# A nanobody against Cx9C motif-containing protein 4

A tyrosine sits in a loop between two helices of our target, Cx9C motif-containing protein 4, a mitochondrial protein from Schizosaccharomyces. Our binder is a nanobody that meets this loop, the helices and a second loop farther along the chain. Nothing here comes from experiment: structures and binding effects alike are computed predictions.

Target: MVDCQKEACNLQSCIQRNQYNQGNCEKFVNDLLLCCKRWYDKNSLTGNEAPHTCPELKPLLRQLSSRNLT

Starting binder: DVQLVESGGGSVQAGGSLRLSCAASGKTFGIIVMGWFRQAPGKEREGVAAGNSFLERTYYADSVKGRFTVSLDNAENTVYLQMNSLKPEDTALYYCAASREISDNYLSPASYAYWGQGTQVTVSS

Folding the sequences together gives this model.
Amino acid sequence: MVDCQKEACNLQSCIQRNQYNQGNCEKFVNDLLLCCKRWYDKNSLTGNEAPHTCPELKPLLRQLSSRNLT
Amino acid sequence: DVQLVESGGGSVQAGGSLRLSCAASGKTFGIIVMGWFRQAPGKEREGVAAGNSFLERTYYADSVKGRFTVSLDNAENTVYLQMNSLKPEDTALYYCAASREISDNYLSPASYAYWGQGTQVTVSS
């Protein structure tokens, strides 16, 4: 089951290495958001709560669109 | 290196409302999540609500869903907890917490590095 924990850990490692400056970690943000999209695609009808590492669906889709990842 | 100061606690009759505030100061750069915990005498500290500003997402314990609303003011590094329809069971010392870390459970105390001293909420029947 997709839970996006690897992508969240990779992003956390990047943020920590960059003294919590998220602007240097955009690739890992994109990887996490794309993983979260896959989670929603597989789980949209299950009633399960999204992993805490993922946005709500509406903010997720907005961010993906603004980053041209749709 | 981060100080959290809670306010807004007090006494109220069942069915009433209170709004808690918590301001973060000090080295606040990179804080992405702030949350509320509570502890009644003789019980473990439990997660109530949290907001992650990076993900634009909020989290709630099942016992408070529909009654409590967490909100964040990122510009002021402040988190709020609007508590409606209060019950005697909500009586506790309420703590603010903050983290710079991405976590899989923002209702767990282990996800937070910084804590306030607490503000008392007492709900009488």
């Amino acid at each position: 089951m997709v839970d996006c924990q690897k992508e969240a850990c990779n992003l956390q490692s990047c943020i920590q290495r960059n003294q919590y400056n998220q602007g240097n970690c955009e690739k890992f943000v994109n990887d996490l958001l794309l993983c979260c999209k896959r989670w929603y695609d597989k789980n949209s009808l299950t009633g399960n709560e999204a992993p805490h590492t993922c946005p709500e669906l509406k903010p997720l889709l907005r961010q993906l669109s603004s980053r041209n990842l749709t | 290196d981060v100080q959290l100061v809670e306010s807004g606690g007090g006494s109220v009759q069942a069915g009433g409302s209170l709004r808690l505030s918590c301001a973060a100061s000090g080295k606040t750069f990179g804080i992405i999540v702030m949350g509320w915990f509570r502890q009644a005498p003789g019980k473990e500290r439990e997660g109530v609500a949290a907001g992650n500003s990076f993900l634009e997402r909020t989290y709630y314990a099942d016992s408070v869903k529909g009654r409590f609303t967490v909100s964040l003011d990122n510009a002021e590094n402040t988190v709020y907890l609007q508590m409606n329809s209060l019950k005697p069971e909500d009586t506790a010392l309420y703590y603010c917490a903050a983290s710079r870390e991405i976590s899989d459970n923002y209702l767990s105390p282990a996800s937070y590095a910084y804590w306030g001293q607490g503000t008392q909420v007492t709900v009488s029947s």

Numbering runs sequentially along each chain, not by an antibody scheme. The tyrosine is target Tyr20, and the binder's recognition loops are CDR1, CDR2 and CDR3. Every mutation is in the binder, and each trial is made from and compared with the best design so far, the reference.

## The Tyr20 loop and the first helix

Would Phe29His with Glu101Val help or hurt the interaction? Binder Phe29 lies against target Tyr20 and Asn21, while binder Glu101 hydrogen-bonds to target Gln12 and Tyr20.

Neither, really: predicted binding is about the same, and the starting design remains the reference. His29 keeps contact with Tyr20 and hydrogen-bonds to its backbone, whereas Val101 only grazes Gln12. A gain may be offsetting a loss.

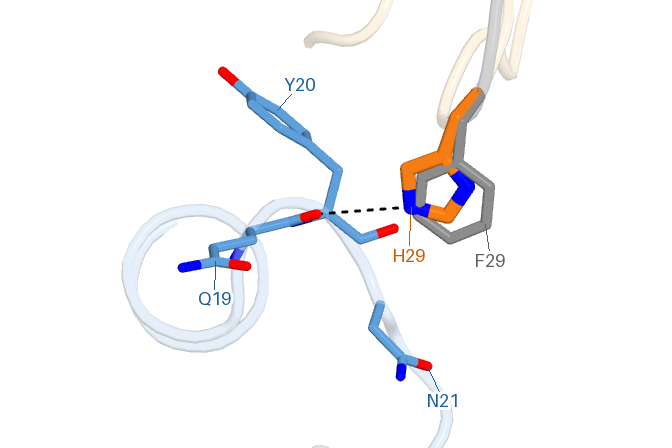
Phe29His beside target Gln19, Tyr20 and Asn21, with the old side chain gray, the new one orange and target residues blue. Throughout, dashed lines are the polar contacts of just the one model drawn; a bond that most other predictions lack is treated as absent in the text.

Can you tell me how binding shifts, if at all, with Ser103Phe? The serine scarcely reaches target His52 and Thr53.

It is predicted to shift upward, and Phe103 joins the reference. The ring rests on target Ala8, Gln12 and Thr53, probably filling space between helix and loop that serine leaves open. Binder Phe54 gains contacts with target Leu32 and Gln63, and binder Ile102 with target Ile15, although binder Arg57 loses its salt bridge to target Glu49.

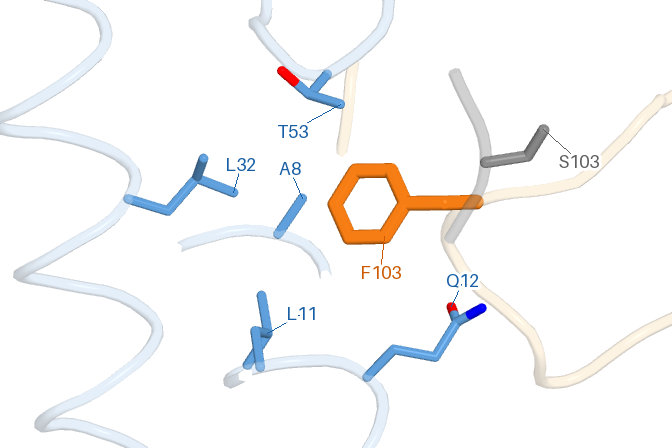
Ser103Phe among target Ala8, Leu11, Gln12, Leu32 and Thr53.

Now, Ile102Leu with Phe103Asp: good idea or bad idea? The isoleucine sits against target Leu11 and Ile15, and the phenylalanine against Ala8, Gln12 and Thr53.

Bad idea; predicted binding drops. Leu102 lets go of Ile15, and Asp103 only brushes target His52 and Thr53. A short, charged side chain is probably a poor substitute for the ring's broad nonpolar surface, though either mutation could contribute.

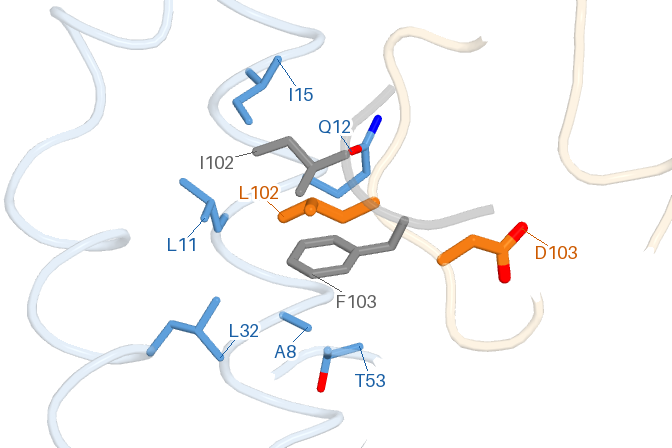
Ile102Leu and Phe103Asp with target Ala8, Leu11, Gln12, Ile15 and Thr53.

Would you expect Phe103Asp to help engagement if paired with Phe29Thr instead? Binder Phe103 spans target Ala8, Gln12 and Thr53, while Phe29 only skims target Tyr20 in this reference.

No, the pair is predicted to hinder it. Thr29 finds no lasting partner, Asp103 hardly meets Thr53, and binder Phe54 loses target Leu32 and Gln63. Both aspartate variants fall behind, which suggests that the ring at 103 matters, although neither isolates it.

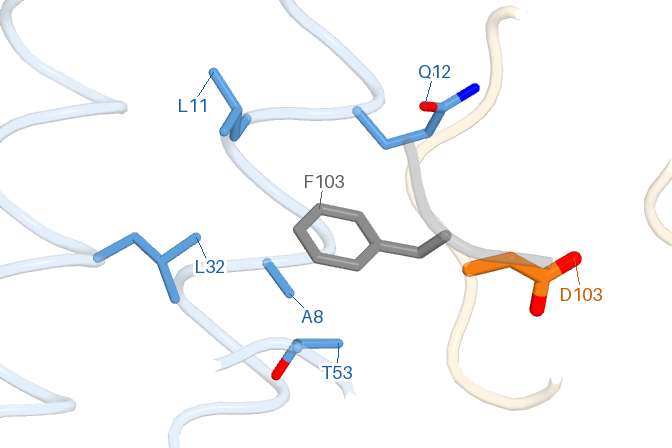
Phe103Asp near target Ala8, Leu11, Gln12, Leu32 and Thr53.

Does Gly30Ser with Ile102Leu strengthen binding? The glycine lightly touches target Tyr20; the isoleucine contacts target Leu11 and Ile15, and its backbone hydrogen-bonds to Gln12.

No, modelled binding gets weaker. Yet Ser30 hydrogen-bonds to the Tyr20 backbone, and Leu102 lies against Leu11, Gln12 and Ile15 with its backbone bond intact. The contacts do not explain this loss.

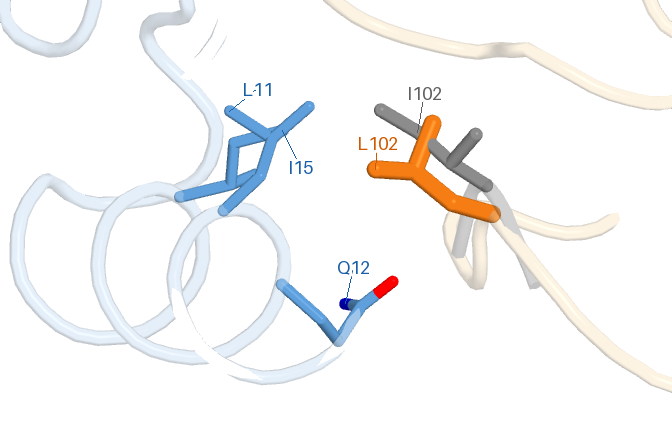
Ile102Leu against target Leu11, Gln12 and Ile15.

Take Ile102Leu alone, changing only the side chain that rests on target Leu11 and Ile15. The claim is that variant and reference bind about equally. True or false?

False; the variant is predicted to bind worse. Leu102 keeps Leu11 and the backbone bond to target Gln12, but loses Ile15. Leucine is the same size as isoleucine but branches one carbon farther out, so shape probably matters here as well as hydrophobicity.

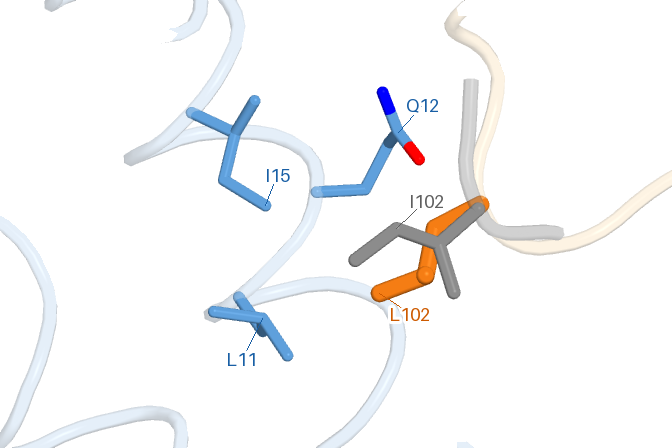
Ile102Leu with target Leu11, Gln12 and Ile15.

Would Phe29Thr together with Ile102Leu help or hurt? The phenylalanine is at the fringe of target Tyr20, and the isoleucine leans on target Leu11 and Ile15.

Hurt, by prediction. Thr29 makes no stable contact, and Leu102 again misses Ile15. Since the leucine is unfavorable by itself, we cannot tell whether the threonine adds any cost.

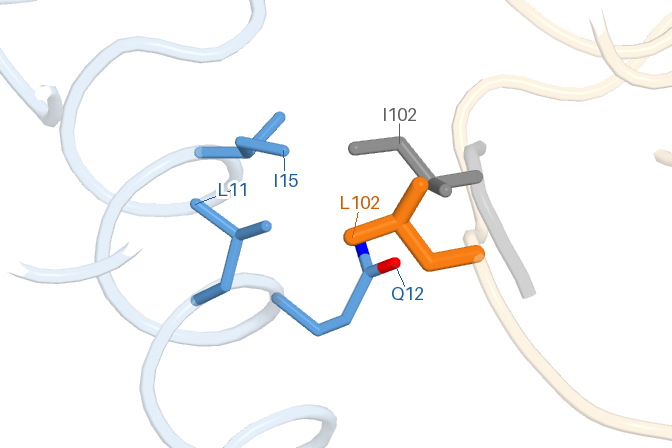
Ile102Leu alongside target Leu11, Gln12 and Ile15.

How does binding shift, if at all, with Gly30Ser and Ser108Arg? Binder Gly30 just reaches target Tyr20, and Ser108 has no consistent contact with the target.

Computed binding shifts downward. Ser30 again touches Tyr20 and hydrogen-bonds to its backbone, while Arg108 finds no steady partner. The contacts offer no clear cause, though losing glycine's backbone freedom or adding a positive charge might carry a cost.

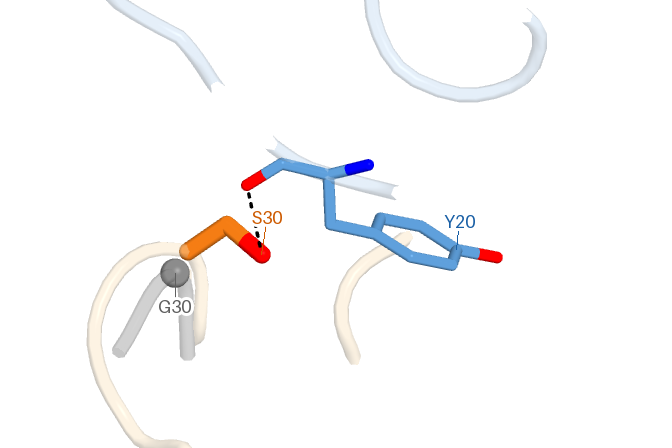
Gly30Ser next to target Tyr20.

## CDR2 and the stretch around target Pro55

What about Leu55Ile with Arg100Phe: good idea or bad? The leucine nestles against target Cys54 and Pro55, and the arginine lies along target Tyr20.

Bad idea; predicted binding drops sharply. The variant cannot be placed reliably on the target, so there are no new contacts to read. Branching beside the backbone may crowd position 55, or a rigid ring may not suit the place of a flexible arginine.

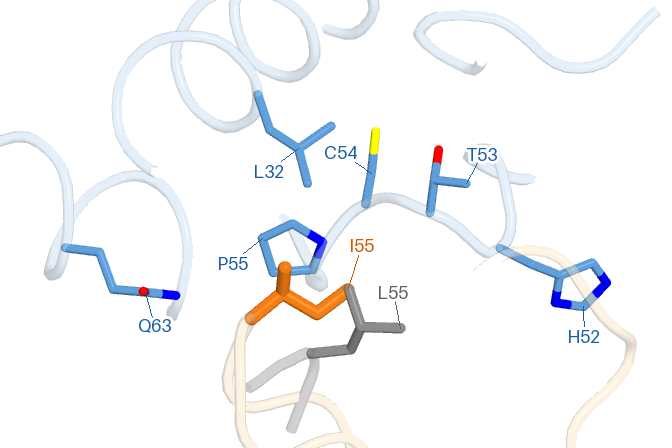
Leu55Ile with target Leu32, His52, Thr53, Cys54, Pro55 and Gln63.

Would you expect Leu55Pro with Glu56Asp to help the binder engage? Binder Leu55 touches target Cys54 and Pro55, while binder Glu56 rests on target Pro59 and forms a salt bridge with Arg62.

No, the prediction is far worse, again without a dependable binding arrangement. Proline restricts the backbone and aspartate shortens the reach of the charge, so either could unsettle CDR2.

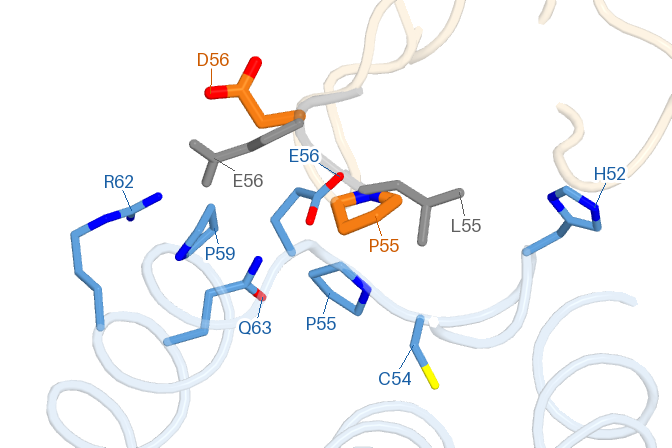
Leu55Pro and Glu56Asp, laid onto the earlier design's pose, near target Cys54, Pro55, Pro59 and Arg62.

## CDR1 and the region around target Gln22

Does Phe29Tyr with Ile32Tyr strengthen binding? Both old residues are marginal, the phenylalanine grazing target Tyr20 and the isoleucine target Gln22.

Yes, predicted binding is far stronger, and both tyrosines join Phe103 in the reference. The binder changes pose: Tyr29 lies across target Gln22, Gly23, Cys25 and Glu26, hydrogen-bonding to Glu26 and the Cys25 backbone. Tyr32 only brushes target Ile15 and Val29. Binder Asp1 and Lys27 take over target Tyr20 from Arg100, and binder Phe54 trades target Leu11 and Val29 for Leu33.

A ring tipped with a hydroxyl plausibly suits the polar groups at the start of the target's second helix. Still, the mutations arrive together, and Tyr32 may help set the pose.

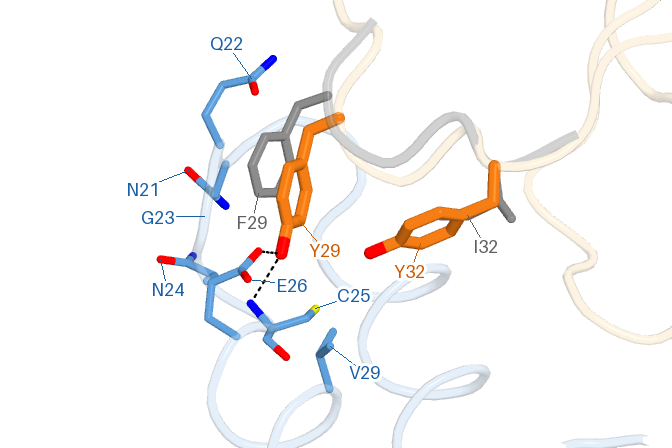
Phe29Tyr and Ile32Tyr, with the old binder laid onto the new pose, near target Gln22, Gly23, Cys25, Glu26 and Val29.

Tyr29Gly with Glu101Pro binds about as well as the reference: true or false? Binder Tyr29 hydrogen-bonds to target Cys25 and Glu26, and binder Glu101 now bonds to target Gln16.

False; the variant is predicted to bind far worse. Gly29 hardly reaches target Gln19, and Pro101 only skims Gln12 and Gln16. Neighboring binder Arg100 loses its hold on target Gln12 and Ile15. Losing packing and hydrogen bonds in two loops at once probably accounts for the large drop.

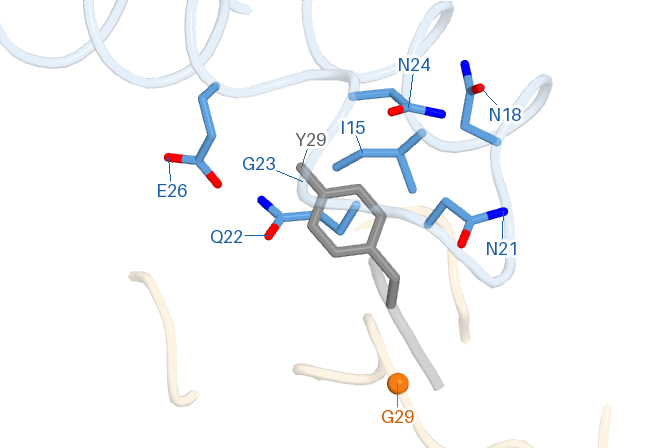
Tyr29Gly among target Ile15, Asn18, Asn21, Gln22, Gly23, Asn24 and Glu26.

Would Tyr29Gln with Tyr32His help or hurt? The first tyrosine covers target Gln22, Gly23, Cys25 and Glu26, while the second lightly touches Ile15 and Val29.

Hurt, as modelled. Gln29 hydrogen-bonds to target Asn21 and His32 to Gln22, but the pose moves and binder Asp1 and Lys27 leave target Tyr20. These new bonds apparently cannot replace the tyrosines' combination of bulk and polarity.

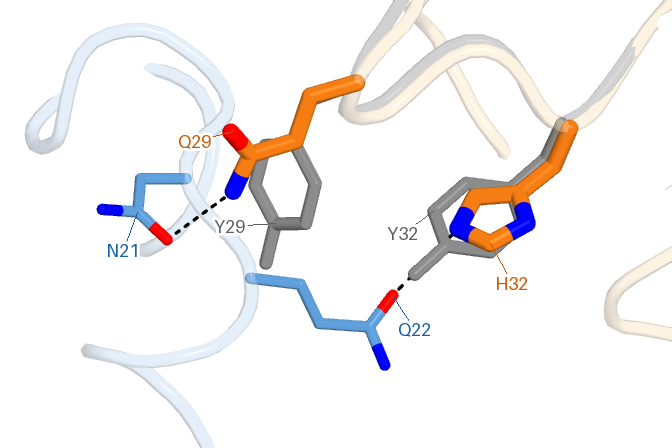
Tyr29Gln and Tyr32His, with the old binder laid onto the new pose, beside target Asn21 and Gln22.

## Across the helices and the Thr53 loop

Can you say how binding shifts with Gly30Tyr and Leu55Met? The glycine just grazes target Ile15, and the leucine now lies along target Thr53, Cys54 and Pro55.

It shifts far downward in the prediction. Met55 keeps the same partners, and Tyr30 makes extensive contact, including hydrogen bonds to the target backbone from Asn24 to Glu26. However, binder Tyr29 loses target Cys25, and Arg100 loses target Ile15. The adjacent tyrosines may compete for one site, though the more flexible methionine could also be costly.

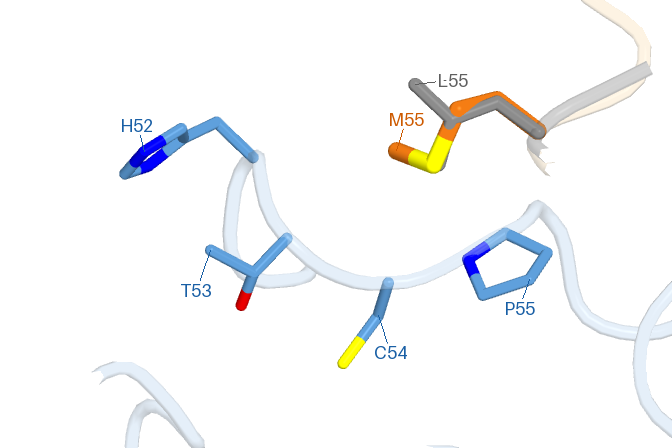
Leu55Met against target His52, Thr53, Cys54 and Pro55.

And Leu55Val with Phe103Gln: good idea or bad? The leucine contacts target Thr53, Cys54 and Pro55, and in this pose the phenylalanine contacts target Ala8, Leu32 and Thr53.

Bad idea; computed binding falls steeply, and no trustworthy pose emerges. Shortening one nonpolar side chain and making the other polar plausibly loosens the packing around Thr53, but their effects cannot be separated.

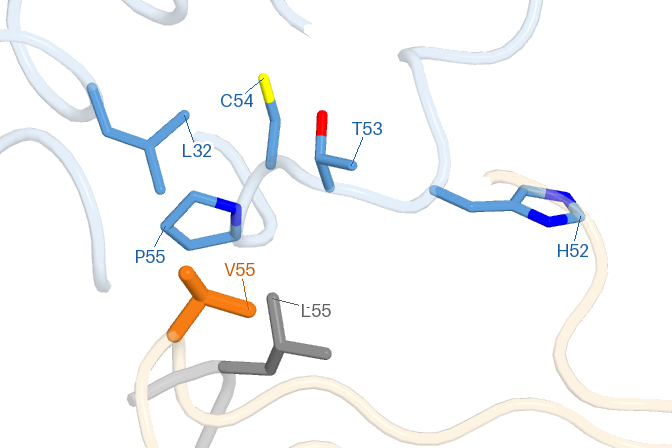
Leu55Val with target Leu32, His52, Thr53, Cys54 and Pro55.

Would you expect Gly30Thr with Glu101Arg to help engagement? Binder Gly30 makes glancing contact with target Ile15, and Glu101 hydrogen-bonds to target Gln16.

No, the pair is expected to hinder it, and the reference stands. Thr30 rests on target Tyr20, and Arg101 on Gln12, without the bond to Gln16. The pose moves, taking binder Asp1 and Lys27 off Tyr20 and Tyr29 off target Gly23. Added bulk at 30 or the reversed charge at 101 may be responsible.

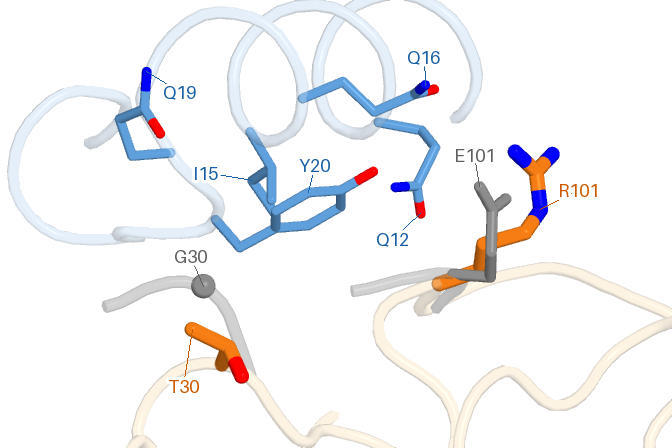
Glu101Arg and Gly30Thr near target Gln12, Ile15, Gln16, Gln19 and Tyr20.

## The whole interface

The best design carries Phe29Tyr, Ile32Tyr and Ser103Phe. It is predicted to bind far better than the start, with moderate confidence in the modelled interface.

Final binder: DVQLVESGGGSVQAGGSLRLSCAASGKTYGIYVMGWFRQAPGKEREGVAAGNSFLERTYYADSVKGRFTVSLDNAENTVYLQMNSLKPEDTALYYCAASREIFDNYLSPASYAYWGQGTQVTVSS

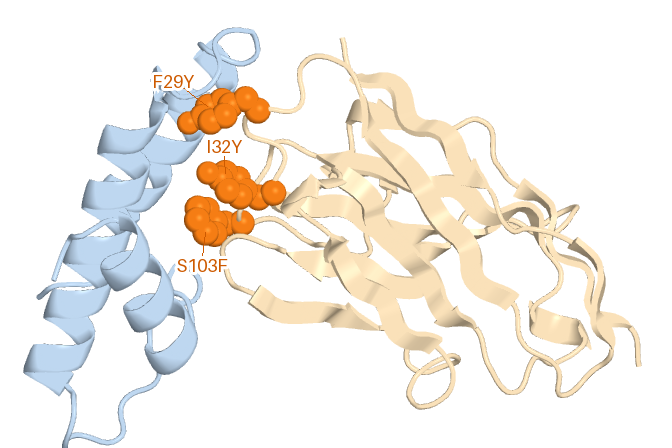
The final complex, with the target pale blue, the binder pale orange and side chains that differ from the start as orange spheres.

So what does this target want? In CDR3, the predictions favor well-shaped nonpolar side chains: phenylalanine at 103 against target Ala8, Leu32 and Thr53, and isoleucine at 102 against target Leu11. These two preferences rest on single mutations. Nearby, binder Arg100 and Glu101 supply hydrogen bonds to target Gln12, Gln16 and Gln19.

In CDR1, they favor tyrosines at 29 and 32 together, with the former bonding to target Cys25 and Glu26, and glycine kept at 30. Target Tyr20 is then met by binder Asp1 and Lys27. In CDR2, the favored design keeps nonpolar Phe54 and Leu55 against target Leu32, Leu33 and the Thr53 loop, with salt bridges from binder Glu56 to target Arg62 and from binder Arg57 to target Glu56.

The predictions argue against leucine at 102 and, on the evidence of paired mutations only, against aspartate or glutamine at 103, enlarging Gly30, replacing Leu55 or giving up Tyr29. Added hydrogen bonds do not by themselves raise predicted binding, so judge each side chain also by what happens to its neighbors' contacts.